The target is a bacterial DUF3303 domain-containing protein, and its site is a patch of helix with adjoining loops and strands. The binder is an antibody Fv, with VH and VL each numbered sequentially along the chain shown. Every structure and binding effect here is predicted by computer rather than measured.

Target sequence: MYFMNICTWSPEDEKEVEKRRANWKWPKGVNVICEFIDLQGCRAINVIEADASGLIASRKSWIDVMLFETFPVHPFGASKDLLKK

Starting design: VH: QVQLQQSGPRLVRPSQTLSLTCAISGDSITNIGSIWSWIRQSPSRGLEWLGRTYLVSKWYNDYAVSVKSRITVNPDTSRNQFTLQLNSVTPEDTALYYCARTSYVGKDGEYVAGFYWGQGTLVTVSS VL: QSALTQPASVSGSPGQSITISCTGTSSDLASYDYVNWYQQHPDKAPKVLLYEVSKRASGVSSRFSGSKSGNTASLTISGLQAEDQADYHCSSRLDRSEWVFGGGTKLTVL

Co-folded model of the target and the binder:
């Protein structure tokens, strides 16, 4: 199942998020489709393919600094090729 | 040159709502990377952080657990100010109240924080 | 009772170095670099000296330095001057959304 995650942190956390991301790896069983950072700061956006346990494991290291908006998505239009892989 | 000018009543009756305003000049309340906070100081408790507001994708609020059920911090973008409301006050809410602005502005991969405090408002909660 | 413990008072003579400690009651201070230090003269608002443990705010003398070891942060003032006589506060972050202050330290310059 595909999930979109919108991750938000407070301005004071920018340095901590940057440092932690540099040393952090996605859990096994999580397929990262895309990962973006908001150029205005304080947000990151990703789409992952995972089950519920993979989704929970992905968030575990970040709950002290991030707020999450997470919802299921499905490949559409130009992204339909993801279903052939 | 950033300045924070506080206003509001100096005497509030128990059980009423304490309301204070912090007017901002030399910066915009909508500046991404700025955090707008309320802090109070009393002889018995020293400095206490109360809460804050800041803009990212929307306005976010954080409040101290001790006042979370009674506090509201609101931005007012049209007047370039933010307010504190503290409901159901008791004499223990008597304190010197400060508003403050903290800015976390990146510079060559480093964050340089700017810090500005209002002049303070002494609020007495008494019958 | 504050989540950050500071000594109530410290004293020193002009020209000496002094250190003010700030110790957390949880491991959060050890895990993060969210320690700020403030100077407050009588009847004035606090002024930030240091942020992120050791970074000096704009216009702050290099006589002020900060460090952290384990769950204790330290403010060091070298070359002590009469104008350094003030209250000093530390602050840190407890979690994603809550800040706390230490109880404050009164510095007397003899």
């Amino acid at each position: 199942m595909y999930f979109m995650n919108i991750c938000t942190w407070s301005p004071e956390d920018e340095k901590e998020v940057e440092k932690r991301r540099a040393n952090w790896k996605w859990p096994k069983g999580v397929n990262v489709i895309c990962e973006f950072i908001d150029l205005q700061g304080c947000r990151a956006i990703n789409v992952i393919e995972a089950d519920a346990s993979g989704l929970i494991a992905s968030r575990k290291s970040w709950i002290d600094v991030m707020l999450f908006e997470t919802f299921p998505v499905h490949p559409f239009g130009a992204s339909k090729d993801l279903l052939k892989k | 040159q950033v300045q924070l000018q506080q206003s509001g009543p100096r005497l509030v009756r128990p059980s009423q709502t304490l309301s204070l305003t912090c007017a901002i000049s030399g910066d915009s309340i909508t500046n991404i990377g700025s955090i707008w906070s309320w802090i109070r100081q009393s002889p018995s408790r020293g400095l206490e952080w109360l809460g804050r507001t800041y803009l990212v994708s929307k306005w976010y609020n954080d409040y101290a657990v001790s006042v979370k059920s009674r506090i509201t911090v609101n931005p007012d973008t049209s007047r370039n100010q933010f307010t504190l409301q503290l409901n159901s006050v008791t004499p223990e809410d008597t304190a010197l109240y400060y508003c403050a602005r903290t800015s976390y502005v990146g510079k060559d991969g480093e964050y340089v924080a700017g810090f500005y405090w209002g002049q303070g408002t002494l609020v007495t909660v008494s019958s | 009772q504050s989540a950050l413990t500071q000594p109530a008072s410290v004293s020193g003579s002009p020209g000496q170095s002094i250190t003010i400690s700030c110790t957390g009651t949880s491991s959060d201070l050890a895990s993060y670099d969210y320690v700020n230090w403030y100077q407050q003269h009588p009847d004035k608002a606090p002024k930030v000296l240091l942020y992120e443990v050791s970074k000096r705010a704009s216009g702050v003398s290099s006589r002020f330095s900060g460090s952290k070891s384990g769950n204790t942060a330290s403010l060091t003032i070298s070359g002590l001057q009469a104008e350094d006589q003030a209250d000093y506060h530390c602050s840190s972050r407890l979690d994603r959304s809550e800040w706390v202050f230490g109880g404050g330290t009164k510095l007397t310059v003899l």

The site's helical part includes P11, the acidic run E12, D13 and E14, then K15, E16, E18, K19 and R20. Strands supply T8, R43 and L67, while loops add S10, Q40 to C42 and I63 to M66. Binder residues always carry a VH or VL label, and unlabelled residues belong to the target. Each round makes replacements in the baseline, the best design so far.

Q: VH R52 in CDR-H2 forms a salt bridge with E12, and VL R93 in CDR-L3 forms one with D13. If you try VH R52T/VL R93Y, what outcome for binding do you anticipate?

A: A steep predicted decline, so the starting design stays. The variant cannot be placed reliably on the target, leaving its contacts unknown. Removing positive charges that face acidic residues is a plausible cause, though the replacements cannot be judged separately.

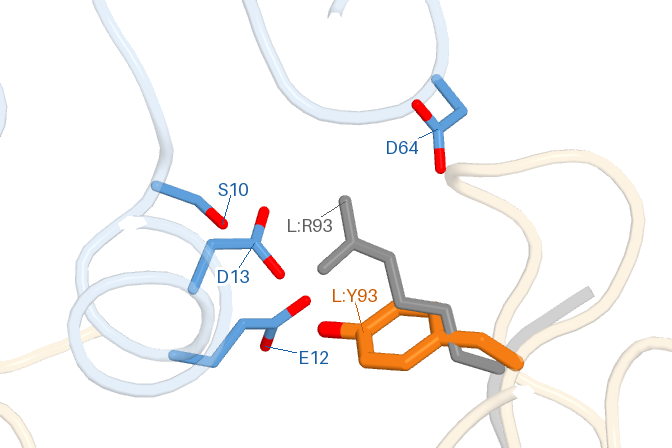
VL R93Y is overlaid on the earlier design's pose near S10, E12, D13 and D64, with the old side chain gray, the new one orange and target residues blue. Each close-up shows one of several predicted models, with close polar atoms joined by dashes; the text counts only contacts that most of the models share.

Q: In CDR-L3, VL D95 has no lasting target contact, while VL W99 lies against E12 and hydrogen-bonds to it. Could VL D95N/VL W99R boost binding?

A: Yes, a boost is predicted, and the pair enters the baseline. VL R99 still lies against E12 and forms salt bridges with E12 and D13, while VL N95 stays unengaged. VL Y34 settles against D13, although VL R93 loses its bridge there and VL R96 loses its hydrogen bond to the I63 backbone. Arginine probably suits the adjacent acids, and dropping a negative charge may also help.

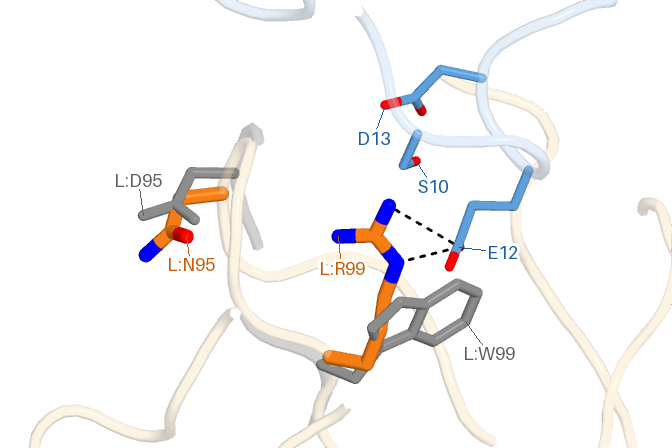
VL D95N/VL W99R is shown with S10, E12 and D13.

Q: VH V56 in CDR-H2 rests on T8 and C42, and VH F115 in CDR-H3 makes no consistent contact. Does VH V56I/VH F115N represent an improvement?

A: No, predicted binding is about the same, and the baseline stands. VH I56 keeps the old contacts and reaches R43, while VH N115 remains uninvolved. There seems to be room for an extra methyl group, with no evident reward.

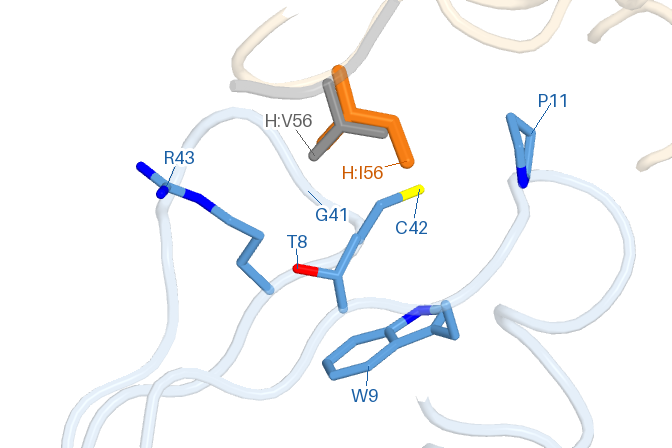
VH V56I appears with target residues including T8, C42 and R43.

Q: VL Y34 in CDR-L1 presses against E12 and D13 and hydrogen-bonds to D13. VH K107 in CDR-H3 has no regular partner. Does VH K107E/VL Y34R show enhanced affinity over the baseline?

A: No, computed affinity is diminished, and neither replacement is kept. VL R34 bridges to D13, touches E12 and hydrogen-bonds to its backbone; VH E107 finds no partner. Among other shifts, VL R93 regains D13 but loses its bond to the D64 backbone and nears the like-charged R20, while VH Y54 leaves S10 and VH Y60 leaves L67. These shifts, or the added acid near an acidic site, may outweigh the new bridges.

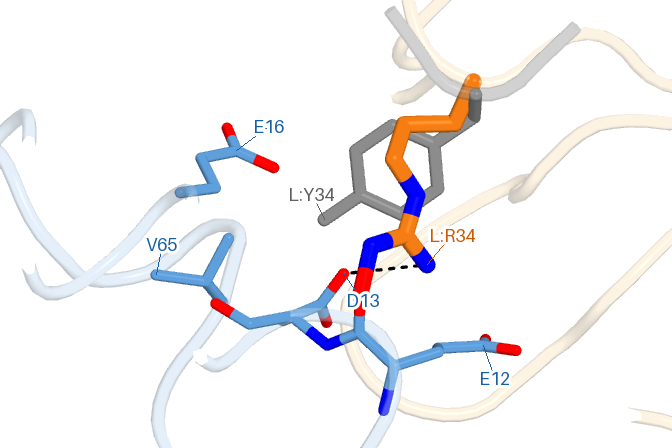
VL Y34R is drawn with E12, D13, E16 and V65.

Q: VH Y60 in CDR-H2 lies against T8 and L67, and VL R99 bridges to E12 and D13. Does VH Y60W/VL R99G cost us anything in binding?

A: Yes, predicted binding falls, so the baseline holds. VH W60 touches the same residues as the tyrosine, but VL G99 has no side chain to reach the acids, and VL Y34 stops packing against D13. Losing the arginine is the likelier cause, even though VL R93 recovers its bridge to D13.

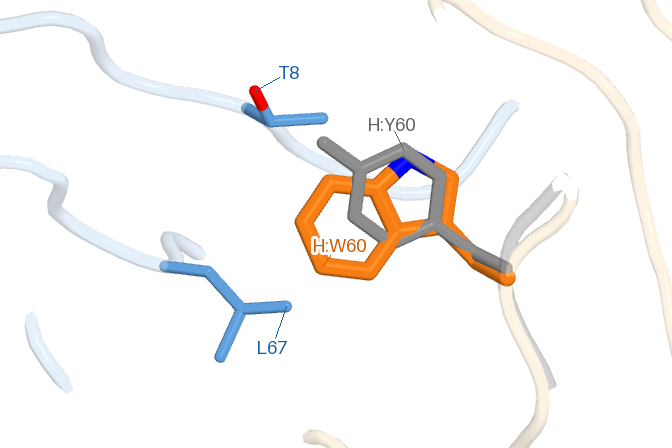
VH Y60W is shown beside T8 and L67.

Q: VH S34 in CDR-H1 only grazes P11, and VH Y60 still rests on T8 and L67. What would you expect from VH S34N/VH Y60H?

A: A predicted improvement, and both replacements are carried forward. VH N34 also just grazes P11, and the smaller VH H60 keeps T8 but gives up L67. The contacts do not explain this gain.

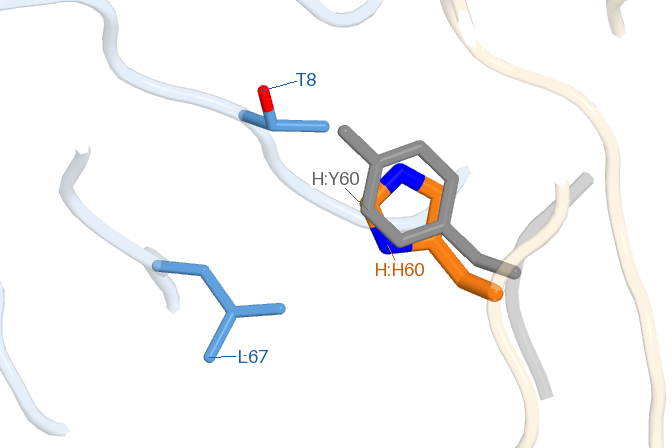
VH Y60H is shown beside T8 and L67.

Q: VH G33 and VH N34, neighbours in CDR-H1, each brush P11. Could VH G33I/VH N34F strengthen binding?

A: No, it is predicted to weaken binding, and the pair is dropped. VH I33 nestles against P11 and C42, but VH F34 makes no stable contact and VL Y34 slips off E12. The loop may need glycine's flexibility, or may accommodate a bulky, unpartnered ring poorly.

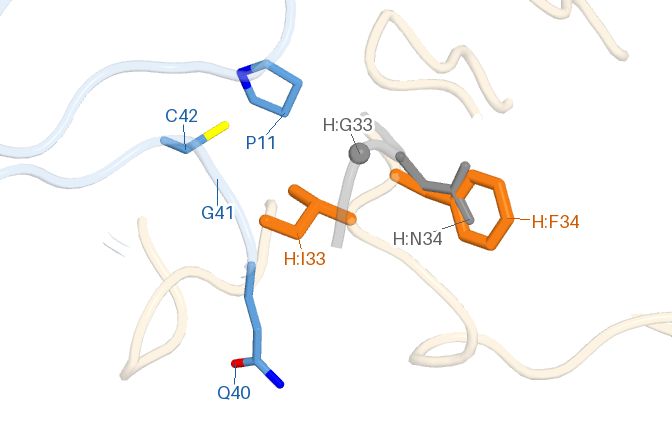
VH G33I/VH N34F appears with P11, Q40, G41 and C42.

Q: VH R52 pairs with the charge of E12, and VH Y104 in CDR-H3 covers P11 and E12. Is VH R52Y/VH Y104N an improvement?

A: No, it is a large predicted regression, and the baseline stays. VH Y52 hydrogen-bonds to S10 and E12, while VH N104 disengages. VL Y34 also loses its packing against E12, and VL R99 its bridge to D13. Neutral hydrogen bonds apparently cannot replace both a counter-charge and an aromatic cover around E12.

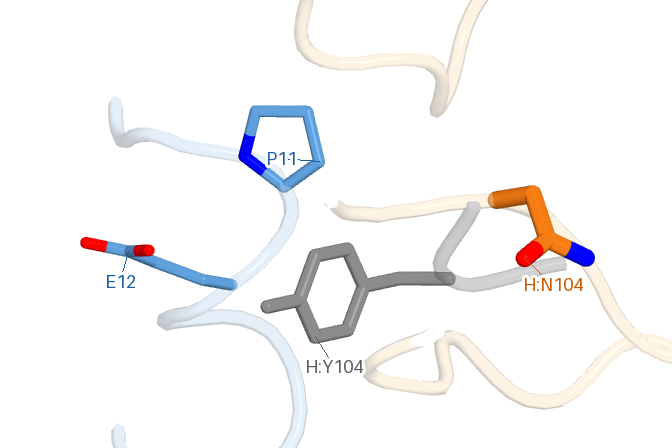
VH Y104N is drawn with P11 and E12.

Q: VH Y111 in CDR-H3 lies along E14 and K15, while VL Y34 contacts E12 and D13. Does VH Y111R/VL Y34N enhance affinity?

A: No, modelled affinity is greatly diminished, and the variant is set aside. VH R111 merely skims P11 and E14, and VL N34 only hydrogen-bonds to the E12 backbone. VH Y104 loses E12, and the D13 bridge passes from VL R99 to VL R93. The lost rings probably provide a fit that extra positive charge cannot supply.

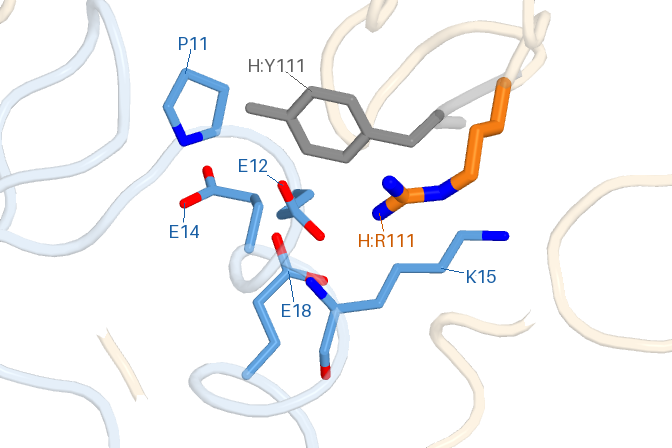
VH Y111R appears with P11, E12, E14, K15 and E18.

Q: VH I35 in CDR-H1 sits against P11 and E12, and VL R99 bridges to E12 and D13. Is there a cost to VH I35Y/VL R99N?

A: Yes, a heavy loss of binding is predicted, so nothing is kept. No trustworthy arrangement of the complex emerges. Tyrosine may crowd the helix, and asparagine lacks arginine's charge and reach, but either explanation is conjecture.

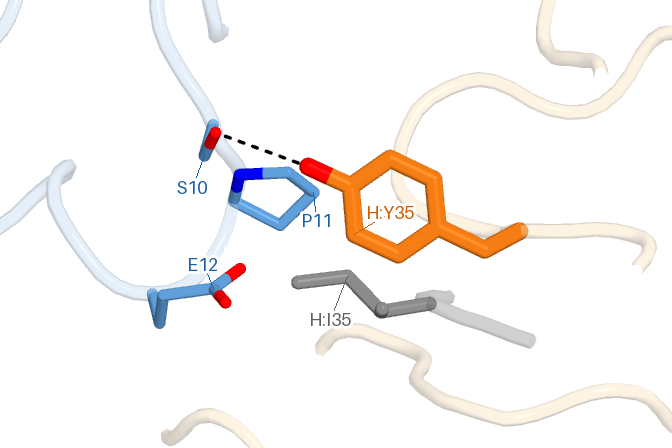
VH I35Y is shown with S10, P11 and E12.

Q: VH Y104 covers P11 and E12, while VL Y34 lies against E12 and D13 and hydrogen-bonds to the latter. If you remove their hydroxyls with VH Y104F/VL Y34F, what do you anticipate?

A: A predicted decline, and both tyrosines stay. The phenylalanines preserve the packing, but VL F34 cannot hydrogen-bond to D13. That bond is the most visible loss and a likely cause, though the VH hydroxyl may matter too.

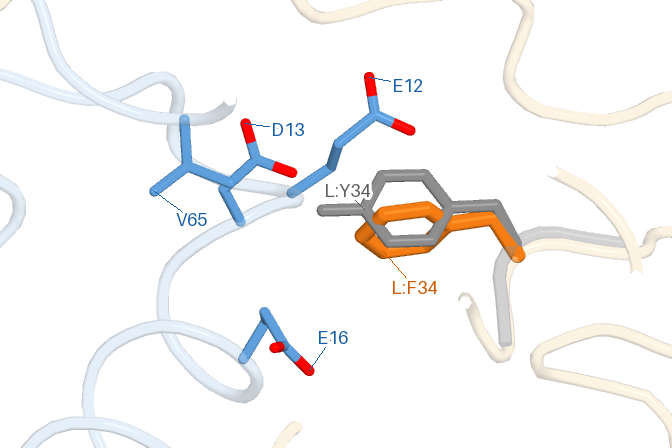
VL Y34F is drawn with E12, D13, E16 and V65.

Q: VH I35 touches P11 and E12, and VL Y32 in CDR-L1 rests on E16 and hydrogen-bonds to D64. Could VH I35R/VL Y32T boost binding?

A: No, computed binding drops sharply, leaving the baseline unchanged. The variant's placement is too uncertain to reveal contacts. Like tyrosine earlier, arginine may be too large beside P11, and threonine is probably too short to reach D64.

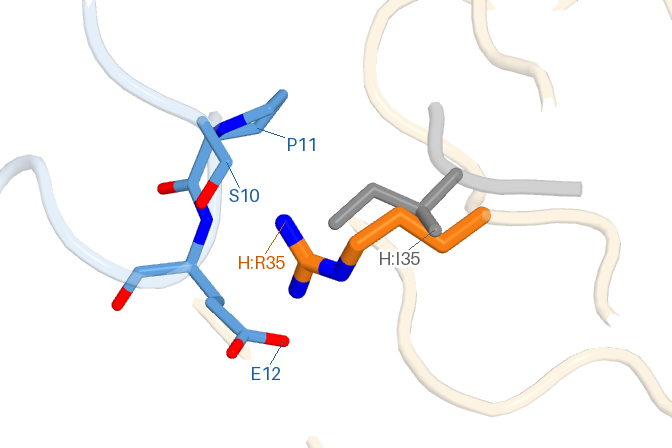
VH I35R is shown with S10, P11 and E12.

Q: In CDR-H3, VH G106 has no persistent contact, and VH Y111 lies along E14 and K15. Does VH G106R/VH Y111F represent an improvement?

A: Yes, an improvement is predicted, and this becomes the baseline. VH R106 forms a salt bridge with E18, while VH F111 stays against E14 but leaves K15. The new charge pair plausibly drives the gain, although neither replacement is tried alone.

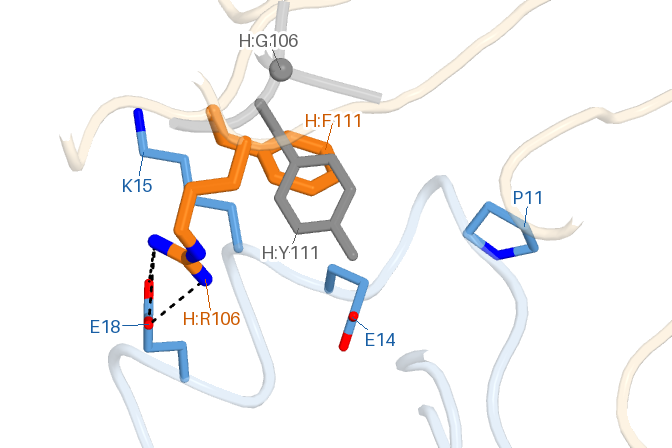
VH G106R/VH Y111F appears with P11, E14, K15 and E18.

Q: VH V56 rests on T8 and C42, and VH F111 on E14. Does VH V56L/VH F111L show enhanced affinity over the baseline?

A: No, predicted affinity is diminished, and the pair is discarded. VH L56 keeps C42 but loses T8, while VH L111 still meets E14. Valine and isoleucine both branch close to the backbone and both reach T8, so that shape may matter. A flat ring may also cover E14 better than leucine does.

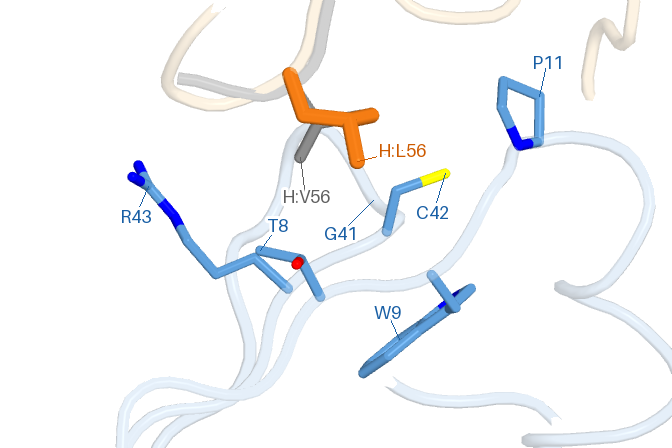
VH V56L appears with target residues including T8, C42 and R43.

Q: VH Y54 in CDR-H2 lies over S10 and P11, and VL K55 in CDR-L2 sits near the like-charged K15. Does VH Y54S/VL K55W cost us anything?

A: Yes, the predicted loss is large, and the baseline stands. VH S54 hardly reaches P11, and VL W55 only brushes K15. Losing the ring against proline probably outweighs any relief from charge repulsion.

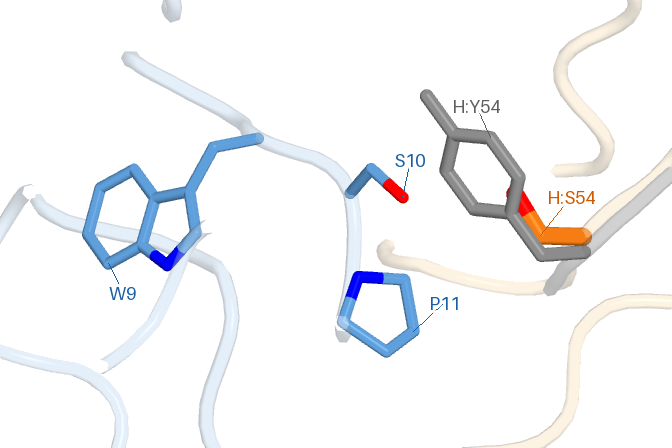
VH Y54S is drawn with W9, S10 and P11.

The best design overall carries VH S34N/VH Y60H/VH G106R/VH Y111F and VL D95N/VL W99R. It is predicted to bind far better than the start, with a confidently modelled interface.

Final design: VH: QVQLQQSGPRLVRPSQTLSLTCAISGDSITNIGNIWSWIRQSPSRGLEWLGRTYLVSKWHNDYAVSVKSRITVNPDTSRNQFTLQLNSVTPEDTALYYCARTSYVRKDGEFVAGFYWGQGTLVTVSS VL: QSALTQPASVSGSPGQSITISCTGTSSDLASYDYVNWYQQHPDKAPKVLLYEVSKRASGVSSRFSGSKSGNTASLTISGLQAEDQADYHCSSRLNRSERVFGGGTKLTVL

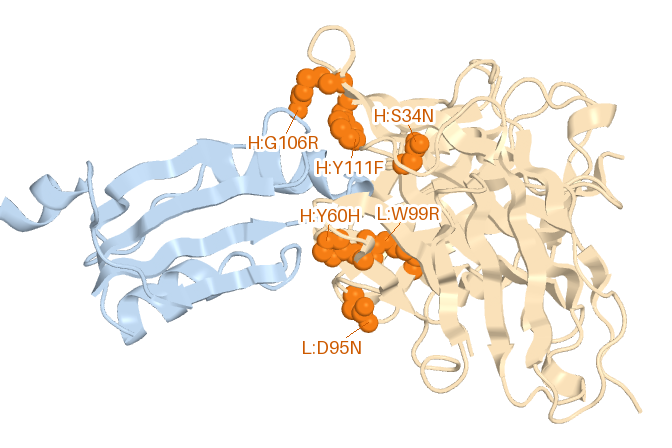
The whole final complex shows the target in pale blue and the binder in pale orange, with side chains that differ from the start as orange spheres.

The predictions favor positive charges placed where they meet the helix's acids: VH R52 at E12, VL R99 at E12 and D13, and VH R106 at E18. The helix's lysines take acidic partners, with VL E52 at K15 and VL D33 at K19.

Around these pairs, they favor close packing: a compact hydrophobic side chain at VH I35, rings at VH Y54 and VH Y104 against P11, a ring at VH F111 against E14, and a ring with a hydroxyl at VL Y34 for D13. Valine or isoleucine suits VH position 56, beside T8 and C42. VL Y32, VL R93 and VL R96 hold the loop around D64. VH N34 and VH H60 are favored together, for unclear reasons.

Because replacements come in pairs, single-position lessons remain inferences. Still, the predictions argue against removing the arginines at E12, enlarging VH I35, or trading the helix-facing rings for small polar side chains or arginine, even on so acidic a surface.